# Reading the Surface of TFB5: A Binder Design Story, Round by Round

Our target today is the TFB5 subunit of general transcription and DNA repair factor IIH, from the fungus Wallemia. TFIIH helps open DNA during transcription and repair. The binder is an antibody Fv, a VH and a VL domain, and each chain is numbered sequentially from its first residue.

Here are the two sequences we start from.

Target, TFB5: MVKASKGILISCDPAVKQIILNLNDRKRFIIQDLDLQHILVSPDSVQTIKFEVEKELERNTFQILD

Starting binder, VH and VL: VH: QVQLVQSGAEVKKPGSSVKVSCKASGGNFREYLFSWVRQAPGQGLEWMGWILPVGGITNYAQKFQGRVIITADESSNTAYMELNSLKSEDTAVYYCAKESVVIIINDYGFDLTYEEIWGQGTMVTVSS VL: DIVLTQTPLSLPVSLGDQASISCRSSQSLLDSNGNSYLHWYLQKPGQSPKLLIYKASNRYSGVPDRFSGSGSGTDFTLKISRVEAEDLGVYFCSQDLLFGRETFGAGTKLELK

Here is the predicted structure of the unmutated complex.
């Protein structure tokens, strides 16, 4: 658990960032889109983002191997 | 280890401005959130505002809105707080503090870190 | 603005005493996940403030387990089970619920009798 009331800064590559941007269309959690590799998000969205990004990355990896 | 070093003490006249610097050593400067907090002699702490350099995002306490300007210079790894139209009640120690709350998403999952470091403080005395 | 009221403002102790400091918020500090955005700092004489407890009850790295925080919503308590000389100074509660717009309590000075 962390002290993070100002928001959580996500640092990721652009492909992962696009996954996160697509999630935001349904659930408004992005405080600000900062640059190609940085997004500031609400602290209460972190678990949802983690779950959906991991799900999408596993799907893409499975598709490549398949 | 990240350290914050602030500029030296200043003596100012009423009506003037002061600009205090806060230099960060080490780490990823643009990913740190820098807060400015002041403390009048013998009194409590008063938050002034913060900046996130990677987006230039600022948030100011209502009391200081219009008088304070918080900036960051990535080339020198330095955050600045400028307070205008100084009055005697602005006599205080001015602190910068940084916090790091970054989720790094890579092939192996999510890395979350938290760190909070305070500068040594800068005494600003406003007297006629 | 969210107002934090600390009591007492001064707390004289002997070394080895248990100490208890209260912080009350004018508004609930709960977020949608049930976290209370109330934090405790210690400022020793001549030093900058240092974080002790965040989100009501979580000890920051390197903070001894004799420090404990409790409470939720509006009423919070910091306890020191056995006061040591290094614990003397001024304790502040703070909150930053509304997008990091911080406010601080007035402070409680922990000092020797």
């Amino acid at each position: 658990m962390v002290k993070a009331s100002k928001g959580i800064l996500i640092s990721c590559d652009p492909a992962v960032k696009q996954i996160i941007l697509n999630l935001n269309d349904r659930k408004r959690f992005i405080i600000q889109d900062l640059d190609l590799q940085h997004i500031l998000v609400s602290p209460d969205s972190v678990q949802t983002i983690k779950f959906e990004v991991e799900k999408e990355l596993e799907r893409n990896t499975f598709q490549i191997l398949d | 280890q990240v350290q914050l070093v602030q500029s030296g003490a200043e003596v100012k006249k009423p009506g003037s401005s002061v600009k205090v610097s806060c230099k960060a050593s080490g780490g990823n400067f643009r990913e740190y959130l820098f807060s400015w907090v002041r403390q009048a002699p013998g009194q409590g702490l008063e938050w002034m505002g913060w900046i996130l350099p990677v987006g230039g995002i600022t948030n100011y306490a209502q009391k200081f809105q219009g008088r304070v300007i918080i900036t960051a210079d990535e080339s020198s790894n330095t955050a600045y707080m400028e307070l205008n139209s100084l009055k005697s009640e602005d006599t205080a120690v001015y602190y910068c503090a940084k916090e790091s709350v970054v989720i790094i998403i890579n092939d192996y999952g999510f890395d979350l870190t938290y760190e909070e470091i305070w500068g040594q403080g800068t005494m600003v005395t406003v007297s006629s | 603005d969210i107002v934090l009221t600390q009591t007492p403002l001064s707390l004289p102790v002997s070394l080895g005493d248990q100490a208890s400091i209260s912080c009350r918020s004018s508004q609930s500090l709960l977020d949608s996940n049930g976290n209370s955005y109330l934090h405790w700092y210690l400022q020793k004489p001549g030093q900058s403030p240092k974080l002790l407890i965040y989100k009501a009850s979580n000890r920051y790295s390197g903070v001894p387990d004799r420090f404990s925080g409790s409470g939720s919503g509006t009423d919070f308590t910091l306890k020191i089970s056995r006061v040591e000389a290094e614990d003397l100074g001024v304790y502040f509660c703070s909150q930053d619920l509304l997008f990091g717009r911080e406010t601080f309590g007035a402070g409680t000075k922990l000092e020797l009798k």

Now the site. Picture three neighboring patches on the target. The first is a loop at the start of the chain, rich in positive charge from K3 and K6. The second is a pair of strands, with I8, L9, I10 and S11 on one and Q32, L34, D35 and H38 along the other. The third is a helical face with V46, K50, V53 and E54. In the starting model, the long CDR-H3 of VH runs along the first strand, pairing backbone to backbone with L9 and S11, while VL sits mostly over the loop.

One caution: the structures and the outcomes are all computed, each outcome being a model's score of the interface, and no experiment has confirmed any of them.

In each round we make substitutions in the current lead, and keep them only if the prediction improves.

## Round 1: VH V102->I / VH I103->L

We begin in the middle of CDR-H3. V102 packs against the target's L9. Its neighbor I103 touches I8 and V46, and its backbone hydrogen-bonds with L9 and S11.

From what the model says, V102->I / I103->L likely enhances binding, by a plain margin, so the pair becomes the current lead.

I102 still covers L9. L103 keeps both backbone pairings, but its side chain now rests on I10. A likely reason is that greasy side chains of this size suit a greasy strand, though we can't divide the credit between the two.

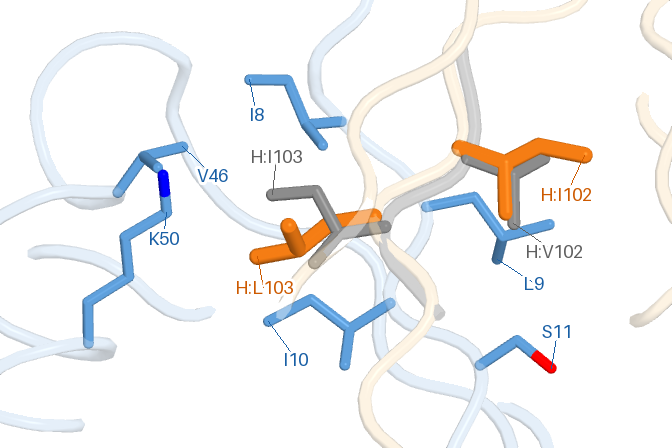
VH V102->I and I103->L beside target residues I8, L9, I10, S11, V46 and K50, with the old side chains in gray, the new ones in orange and the target in blue. These views use one predicted model apiece and draw its polar contacts as dashes; a bond that most other predictions lack is treated as absent in the text.

## Round 2: VH R30->H / VH V54->D

Next, CDR-H1 and CDR-H2. R30 forms a salt bridge with the target's D35, and V54 nestles against L9, L34 and H38.

In our computational screen, R30->H / V54->D is predicted to weaken binding severely. The lead stays put.

The model can't place either new side chain reliably. Presumably the aspartate is a poor match for the greasy contacts valine made, and histidine is a weaker partner for D35 than arginine.

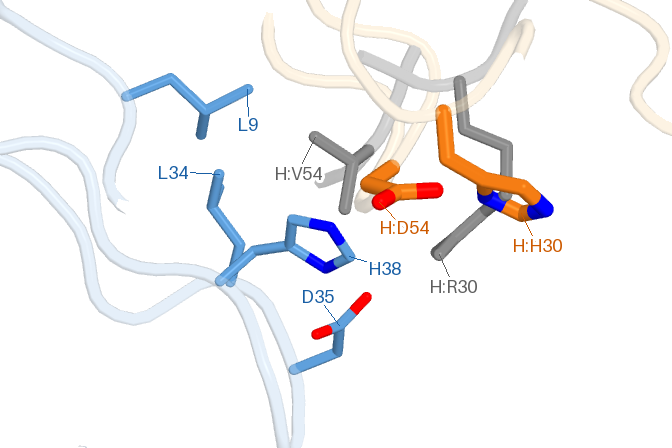
VH R30->H and V54->D beside target residues L9, L34, D35 and H38.

## Round 3: VH I57->A / VH Y114->T

I57, in CDR-H2, covers Q32 and L34. Y114, late in CDR-H3, lies over V2 and K3 in the target's loop.

Put simply, the model expects I57->A / Y114->T to make this binder stick to the target less tightly. We carry neither forward.

A57 only grazes Q32, and T114 has no lasting contact at all. Both replacements are smaller, so lost coverage is the probable cause.

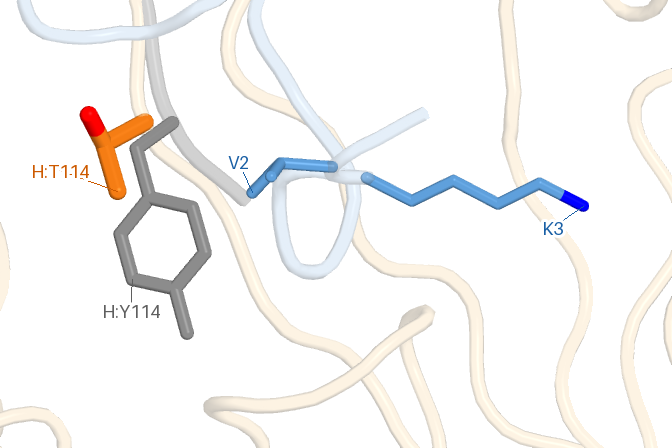
VH Y114->T beside target residues V2 and K3.

## Round 4: VH R30->H / VL N35->M

Here is R30->H again, with a different partner. R30 still holds its salt bridge to D35. N35, in CDR-L1, has no steady contact with the target.

Once R30->H / N35->M is made, the interaction with the target is predicted to be undermined, and the current lead survives.

M35 does pick up a contact with M1, but H30 merely brushes D35 and H38. Losing the charge pair is a reasonable suspect, although the methionine could share the blame.

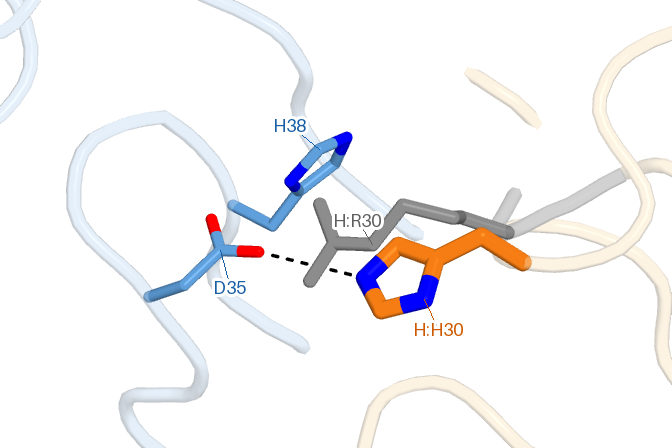
VH R30->H beside target residues D35 and H38.

## Round 5: VL N33->H / VL D96->R

Over to VL. N33 touches D44. D96, in CDR-L3, hydrogen-bonds to S5 through both backbone and side chain, and makes a salt bridge with K6.

The modelled interaction made by the N33->H / D96->R variant loses a great deal of strength against the current lead, which we keep.

Neither new side chain gets a trustworthy position. The likely trouble is charge: arginine puts a positive group where a negative one had been facing a lysine.

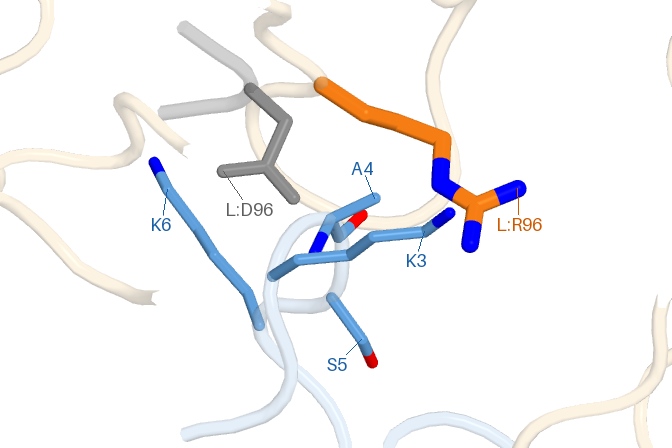
VL D96->R beside target residues K3, A4, S5 and K6.

## Round 6: VH L52->M / VH V101->L

L52 makes only glancing contact with L9, L34 and L40. V101 packs on V2, A4 and I8, and its backbone pairs with L9.

Consider L52->M / V101->L, which is predicted to worsen binding. The lead is unchanged.

On paper, little goes missing. M52 actually gains a firmer contact with L40, and L101 keeps everything except V2. The contacts don't really explain this result.

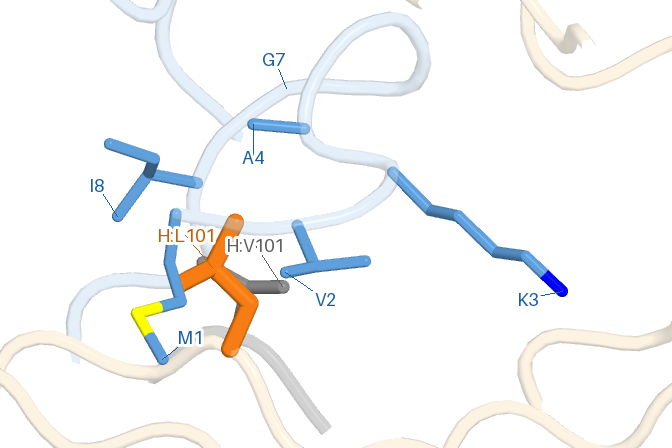
VH V101->L beside target residues M1, V2, K3, A4, G7 and I8.

## Round 7: VH I102->W / VL N33->H

We return to position 102, where the isoleucine from the first round packs on L9. N33 again touches D44.

From what the model says, I102->W / N33->H likely diminishes binding, and both substitutions are dropped.

H33 holds on to D44 and even adds a hydrogen bond. W102, by contrast, only skims I8 and L9. Perhaps the bulky ring fits poorly here, but the pairing leaves that unproven.

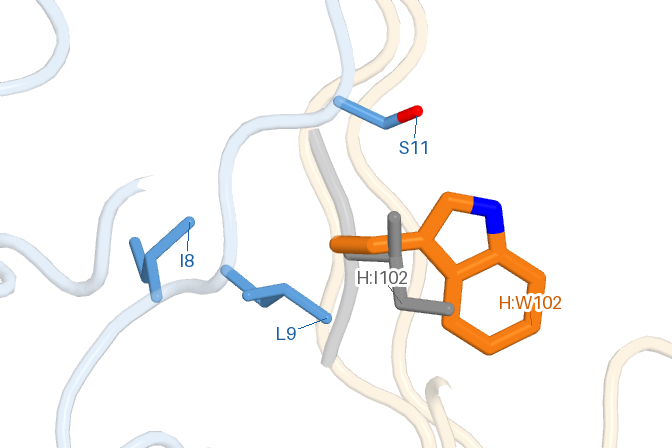
VH I102->W beside target residues I8, L9 and S11.

## Round 8: VH G55->M / VH F110->Y

G55, in CDR-H2, just grazes L34. F110, in CDR-H3, lies across the helix, touching K50, V53 and E54.

In our computational screen, G55->M / F110->Y is predicted to weaken binding by a wide margin. We stay with the current lead.

Neither M55 nor Y110 settles into a dependable pose. A long side chain replacing a glycine may crowd the surface, and tyrosine brings a polar hydroxyl, but we can't tell which matters more.

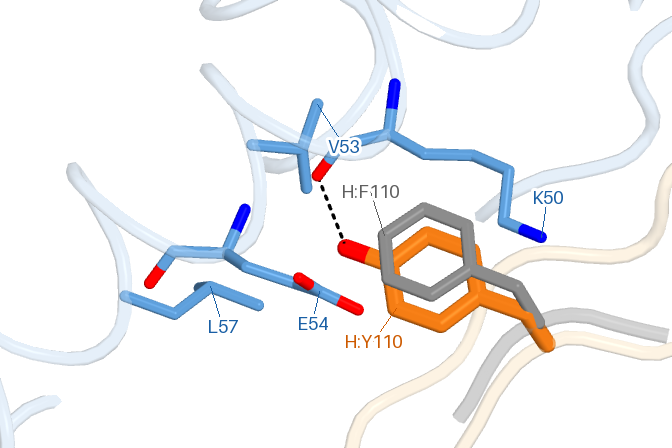
VH F110->Y beside target residues K50, V53, E54 and L57.

## Round 9: VH F110->L / VL Y37->N

F110 still spans K50, V53 and E54. Y37, in CDR-L1, packs on S5.

Put simply, the model expects F110->L / Y37->N to make this binder stick to the target less tightly, so the lead holds.

L110 keeps K50 and E54 but gives up V53, while N37 hardly reaches S5. Both aromatic rings are gone, and less surface covered is the simplest reading.

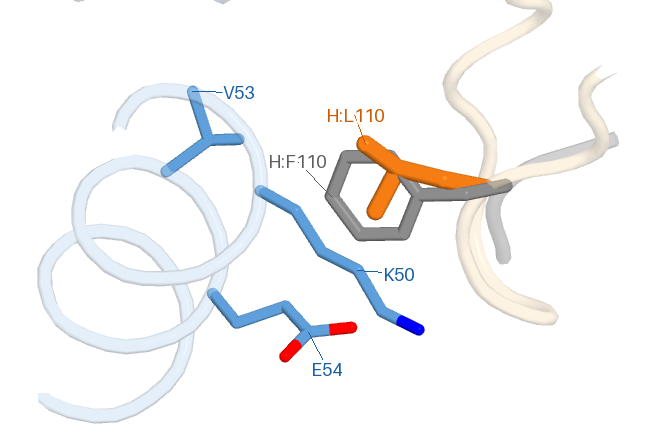
VH F110->L beside target residues K50, V53 and E54.

## Round 10: VH E99->D / VH F110->Q

E99, in CDR-H3, makes a salt bridge with K6. F110 is on the helix as before.

Once E99->D / F110->Q is made, the interaction with the target is predicted to be preserved much as in the current lead. With no gain, neither is adopted.

D99 retains the salt bridge. Q110 stays on K50 and adds a hydrogen bond to that residue's backbone, which may make up for the lost contacts with V53 and E54.

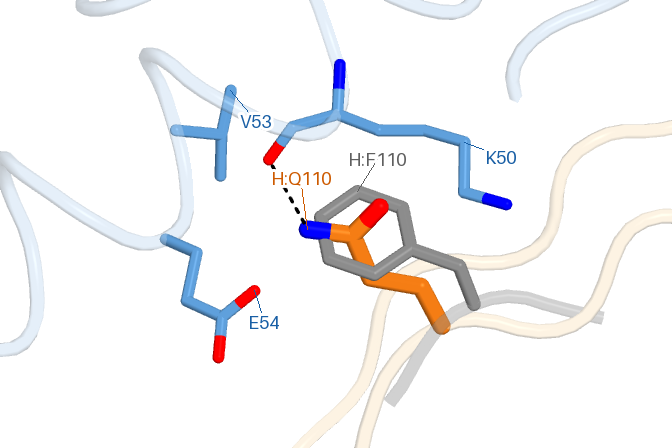
VH F110->Q beside target residues K50, V53 and E54.

## Round 11: VH V54->I / VH Y114->R

V54 packs on L9, L34 and H38, and Y114 on V2 and K3.

The modelled interaction made by the V54->I / Y114->R variant loses much of its strength against the current lead, which remains in place.

The model places neither new residue with confidence. Arginine beside K3 probably brings unwelcome repulsion. Isoleucine is only slightly larger than valine, so its part is harder to judge.

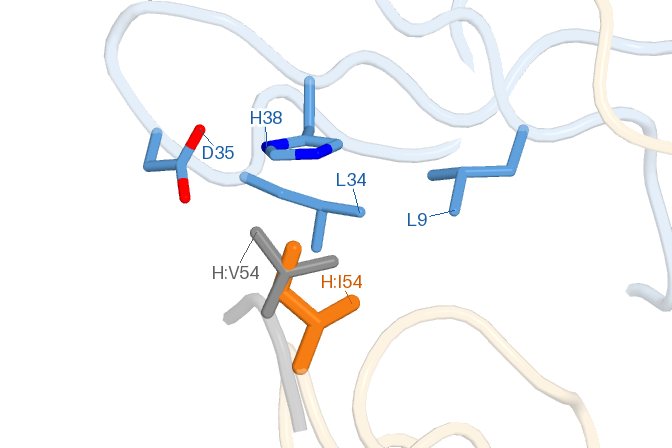
VH V54->I beside target residues L9, L34, D35 and H38.

## Round 12: VH Y114->F / VL N58->D

Y114 is still over V2 and K3. N58, in CDR-L2, has no steady contact.

Consider Y114->F / N58->D, which is predicted to improve binding plainly. Both substitutions join the current lead.

F114 covers the same two residues, and D58 now touches M1. It seems the ring at 114 can do its work without the hydroxyl, though the aspartate may be the real contributor.

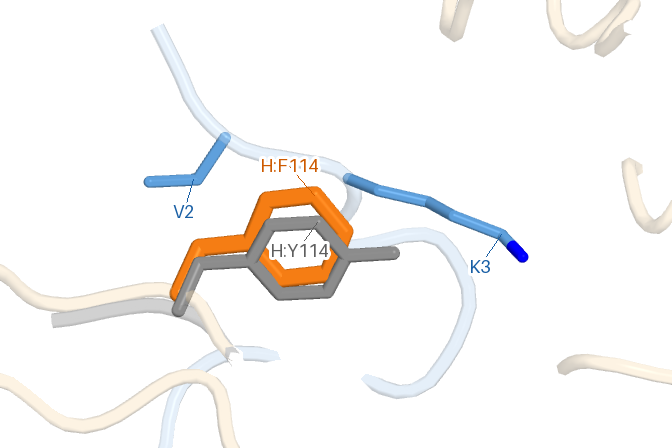
VH Y114->F beside target residues V2 and K3.

## Round 13: VH E99->D / VH F110->P

E99->D returns, with E99 bridged to K6, and F110 is changed once more from its place on K50, V53 and E54.

From what the model says, E99->D / F110->P likely diminishes binding, and the lead stands.

D99 again keeps its salt bridge. P110 touches K50 and E54 but not V53. Since the same aspartate came through round 10 without a predicted loss, the proline looks the likelier culprit.

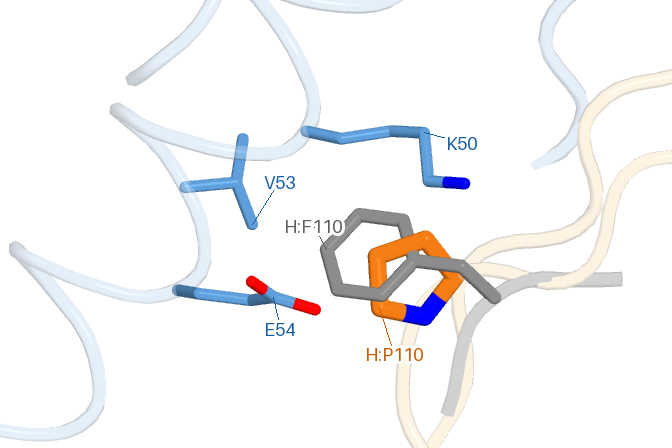
VH F110->P beside target residues K50, V53 and E54.

## Round 14: VH I104->T / VH T113->R

These two CDR-H3 residues sit at the margins: I104 just meets S11, and T113 just meets V2.

In our computational screen, I104->T / T113->R is predicted to strengthen binding, clearly enough to make a new current lead.

Yet T104 has the same faint contact with S11, and R113 has no steady one. The contacts don't account for the gain.

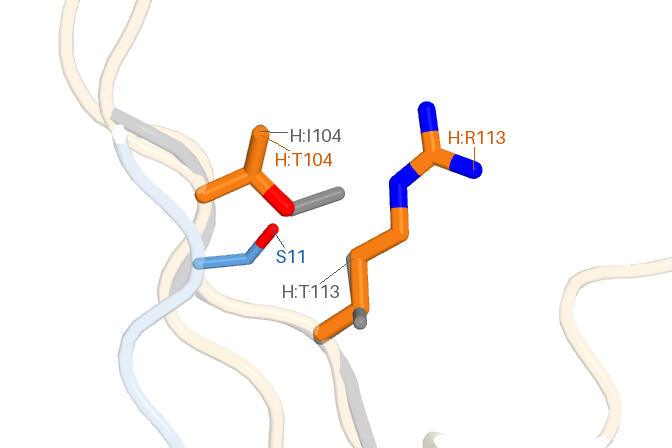
VH I104->T and T113->R beside target residue S11.

## Round 15: VH L103->V / VL D96->E

L103 packs on I10 and pairs its backbone with L9 and S11. D96 holds S5 and K6.

Put simply, the model expects L103->V / D96->E to make this binder stick to the target far less tightly. We keep the lead.

V103 preserves the backbone pairing but trades I10 for V46. E96 keeps the salt bridge while losing its side-chain hydrogen bond to S5. Small changes in side-chain length may matter at either position.

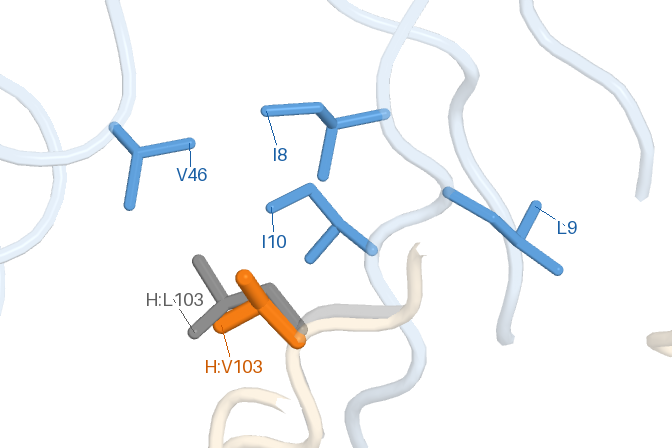
VH L103->V beside target residues I8, L9, I10 and V46.

## Round 16: VH I102->L / VH L112->Y

I102 packs on L9, and L112 on V2 and I8.

Once I102->L / L112->Y is made, the interaction with the target is predicted to be badly undermined, so both are set aside.

L102 still covers L9, whereas Y112 keeps I8 and loses V2. That missing greasy contact may contribute, but it seems a small change for so large a drop.

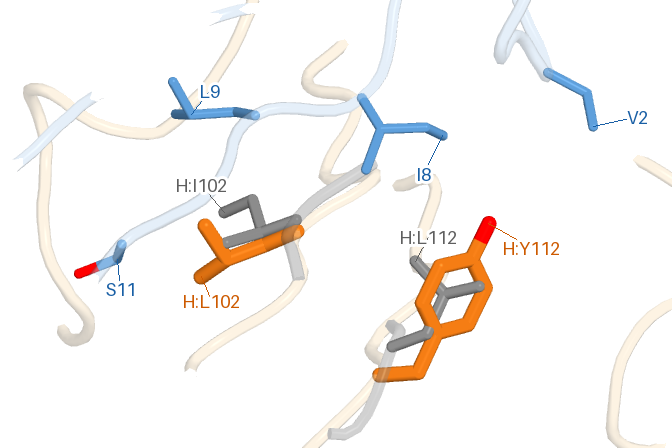
VH I102->L and L112->Y beside target residues V2, I8, L9 and S11.

## Round 17: VH E31->L / VH I57->H

E31, in CDR-H1, packs on L9 and H38 and hydrogen-bonds to S11 and H38. I57 packs on Q32.

The modelled interaction made by the E31->L / I57->H variant loses a large share of its strength against the current lead, which is kept.

L31 still packs on L9 and H38, but as a nonpolar residue it can't replace the hydrogen bonds. H57 only grazes Q32, and nearby V54 loses its contacts too.

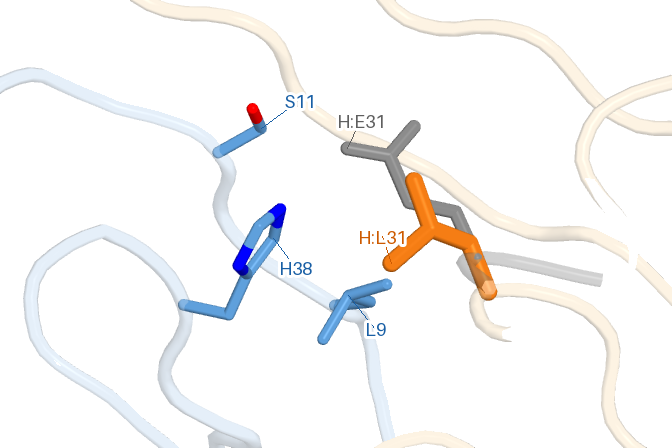
VH E31->L beside target residues L9, S11 and H38.

## Where we finish

The overall best is therefore the lead from round 14. It carries VH V102->I, I103->L, I104->T, Y114->F and T113->R, plus VL N58->D, and is predicted to bind far better than the starting design. The model is moderately confident in its interface.

Final binder, VH and VL: VH: QVQLVQSGAEVKKPGSSVKVSCKASGGNFREYLFSWVRQAPGQGLEWMGWILPVGGITNYAQKFQGRVIITADESSNTAYMELNSLKSEDTAVYYCAKESVILTINDYGFDLRFEEIWGQGTMVTVSS VL: DIVLTQTPLSLPVSLGDQASISCRSSQSLLDSNGNSYLHWYLQKPGQSPKLLIYKASDRYSGVPDRFSGSGSGTDFTLKISRVEAEDLGVYFCSQDLLFGRETFGAGTKLELK

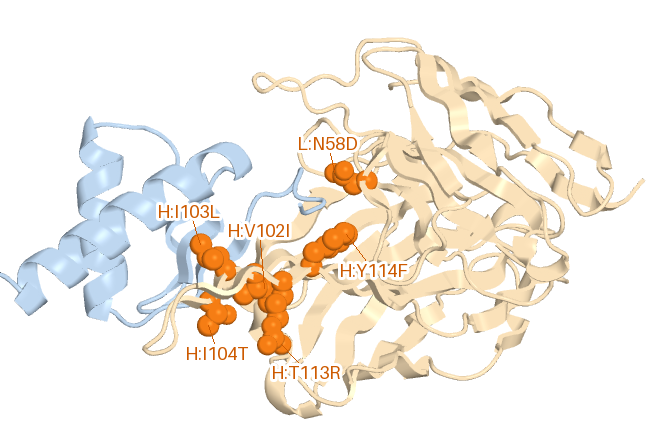
The whole final complex, with the target in pale blue, the binder in pale orange and the side chains that differ from the start as orange spheres.

## What this target wants from a binder

Along the target's strand, the predictions favor a greasy CDR-H3 whose backbone pairs with L9 and S11: isoleucine at VH 102 and leucine at 103. Tryptophan or leucine at 102, and valine at 103, all appear in weaker variants, though always with a partner.

Over the positive loop, they favor acids: VH E99, where aspartate also keeps the bridge to K6, and VL D96, where neither arginine nor glutamate fares well. VH 114 wants an aromatic ring, with phenylalanine in the best design and threonine and arginine in losing pairs.

On the helix, phenylalanine at VH 110 is the safest choice. Glutamine, paired with E99->D, holds level, while tyrosine, leucine and proline come in variants that fall behind.

Beside the second strand, the predictions favor keeping VH R30 opposite D35, E31 near S11 and H38, valine at 54 and isoleucine at 57.

What to avoid, then, is positive charge facing K3 or K6, an acid in the greasy pocket around V54, and shrinking side chains that cover the surface. Most of these lessons come from paired substitutions, so treat them as good first guesses, to be tested one at a time.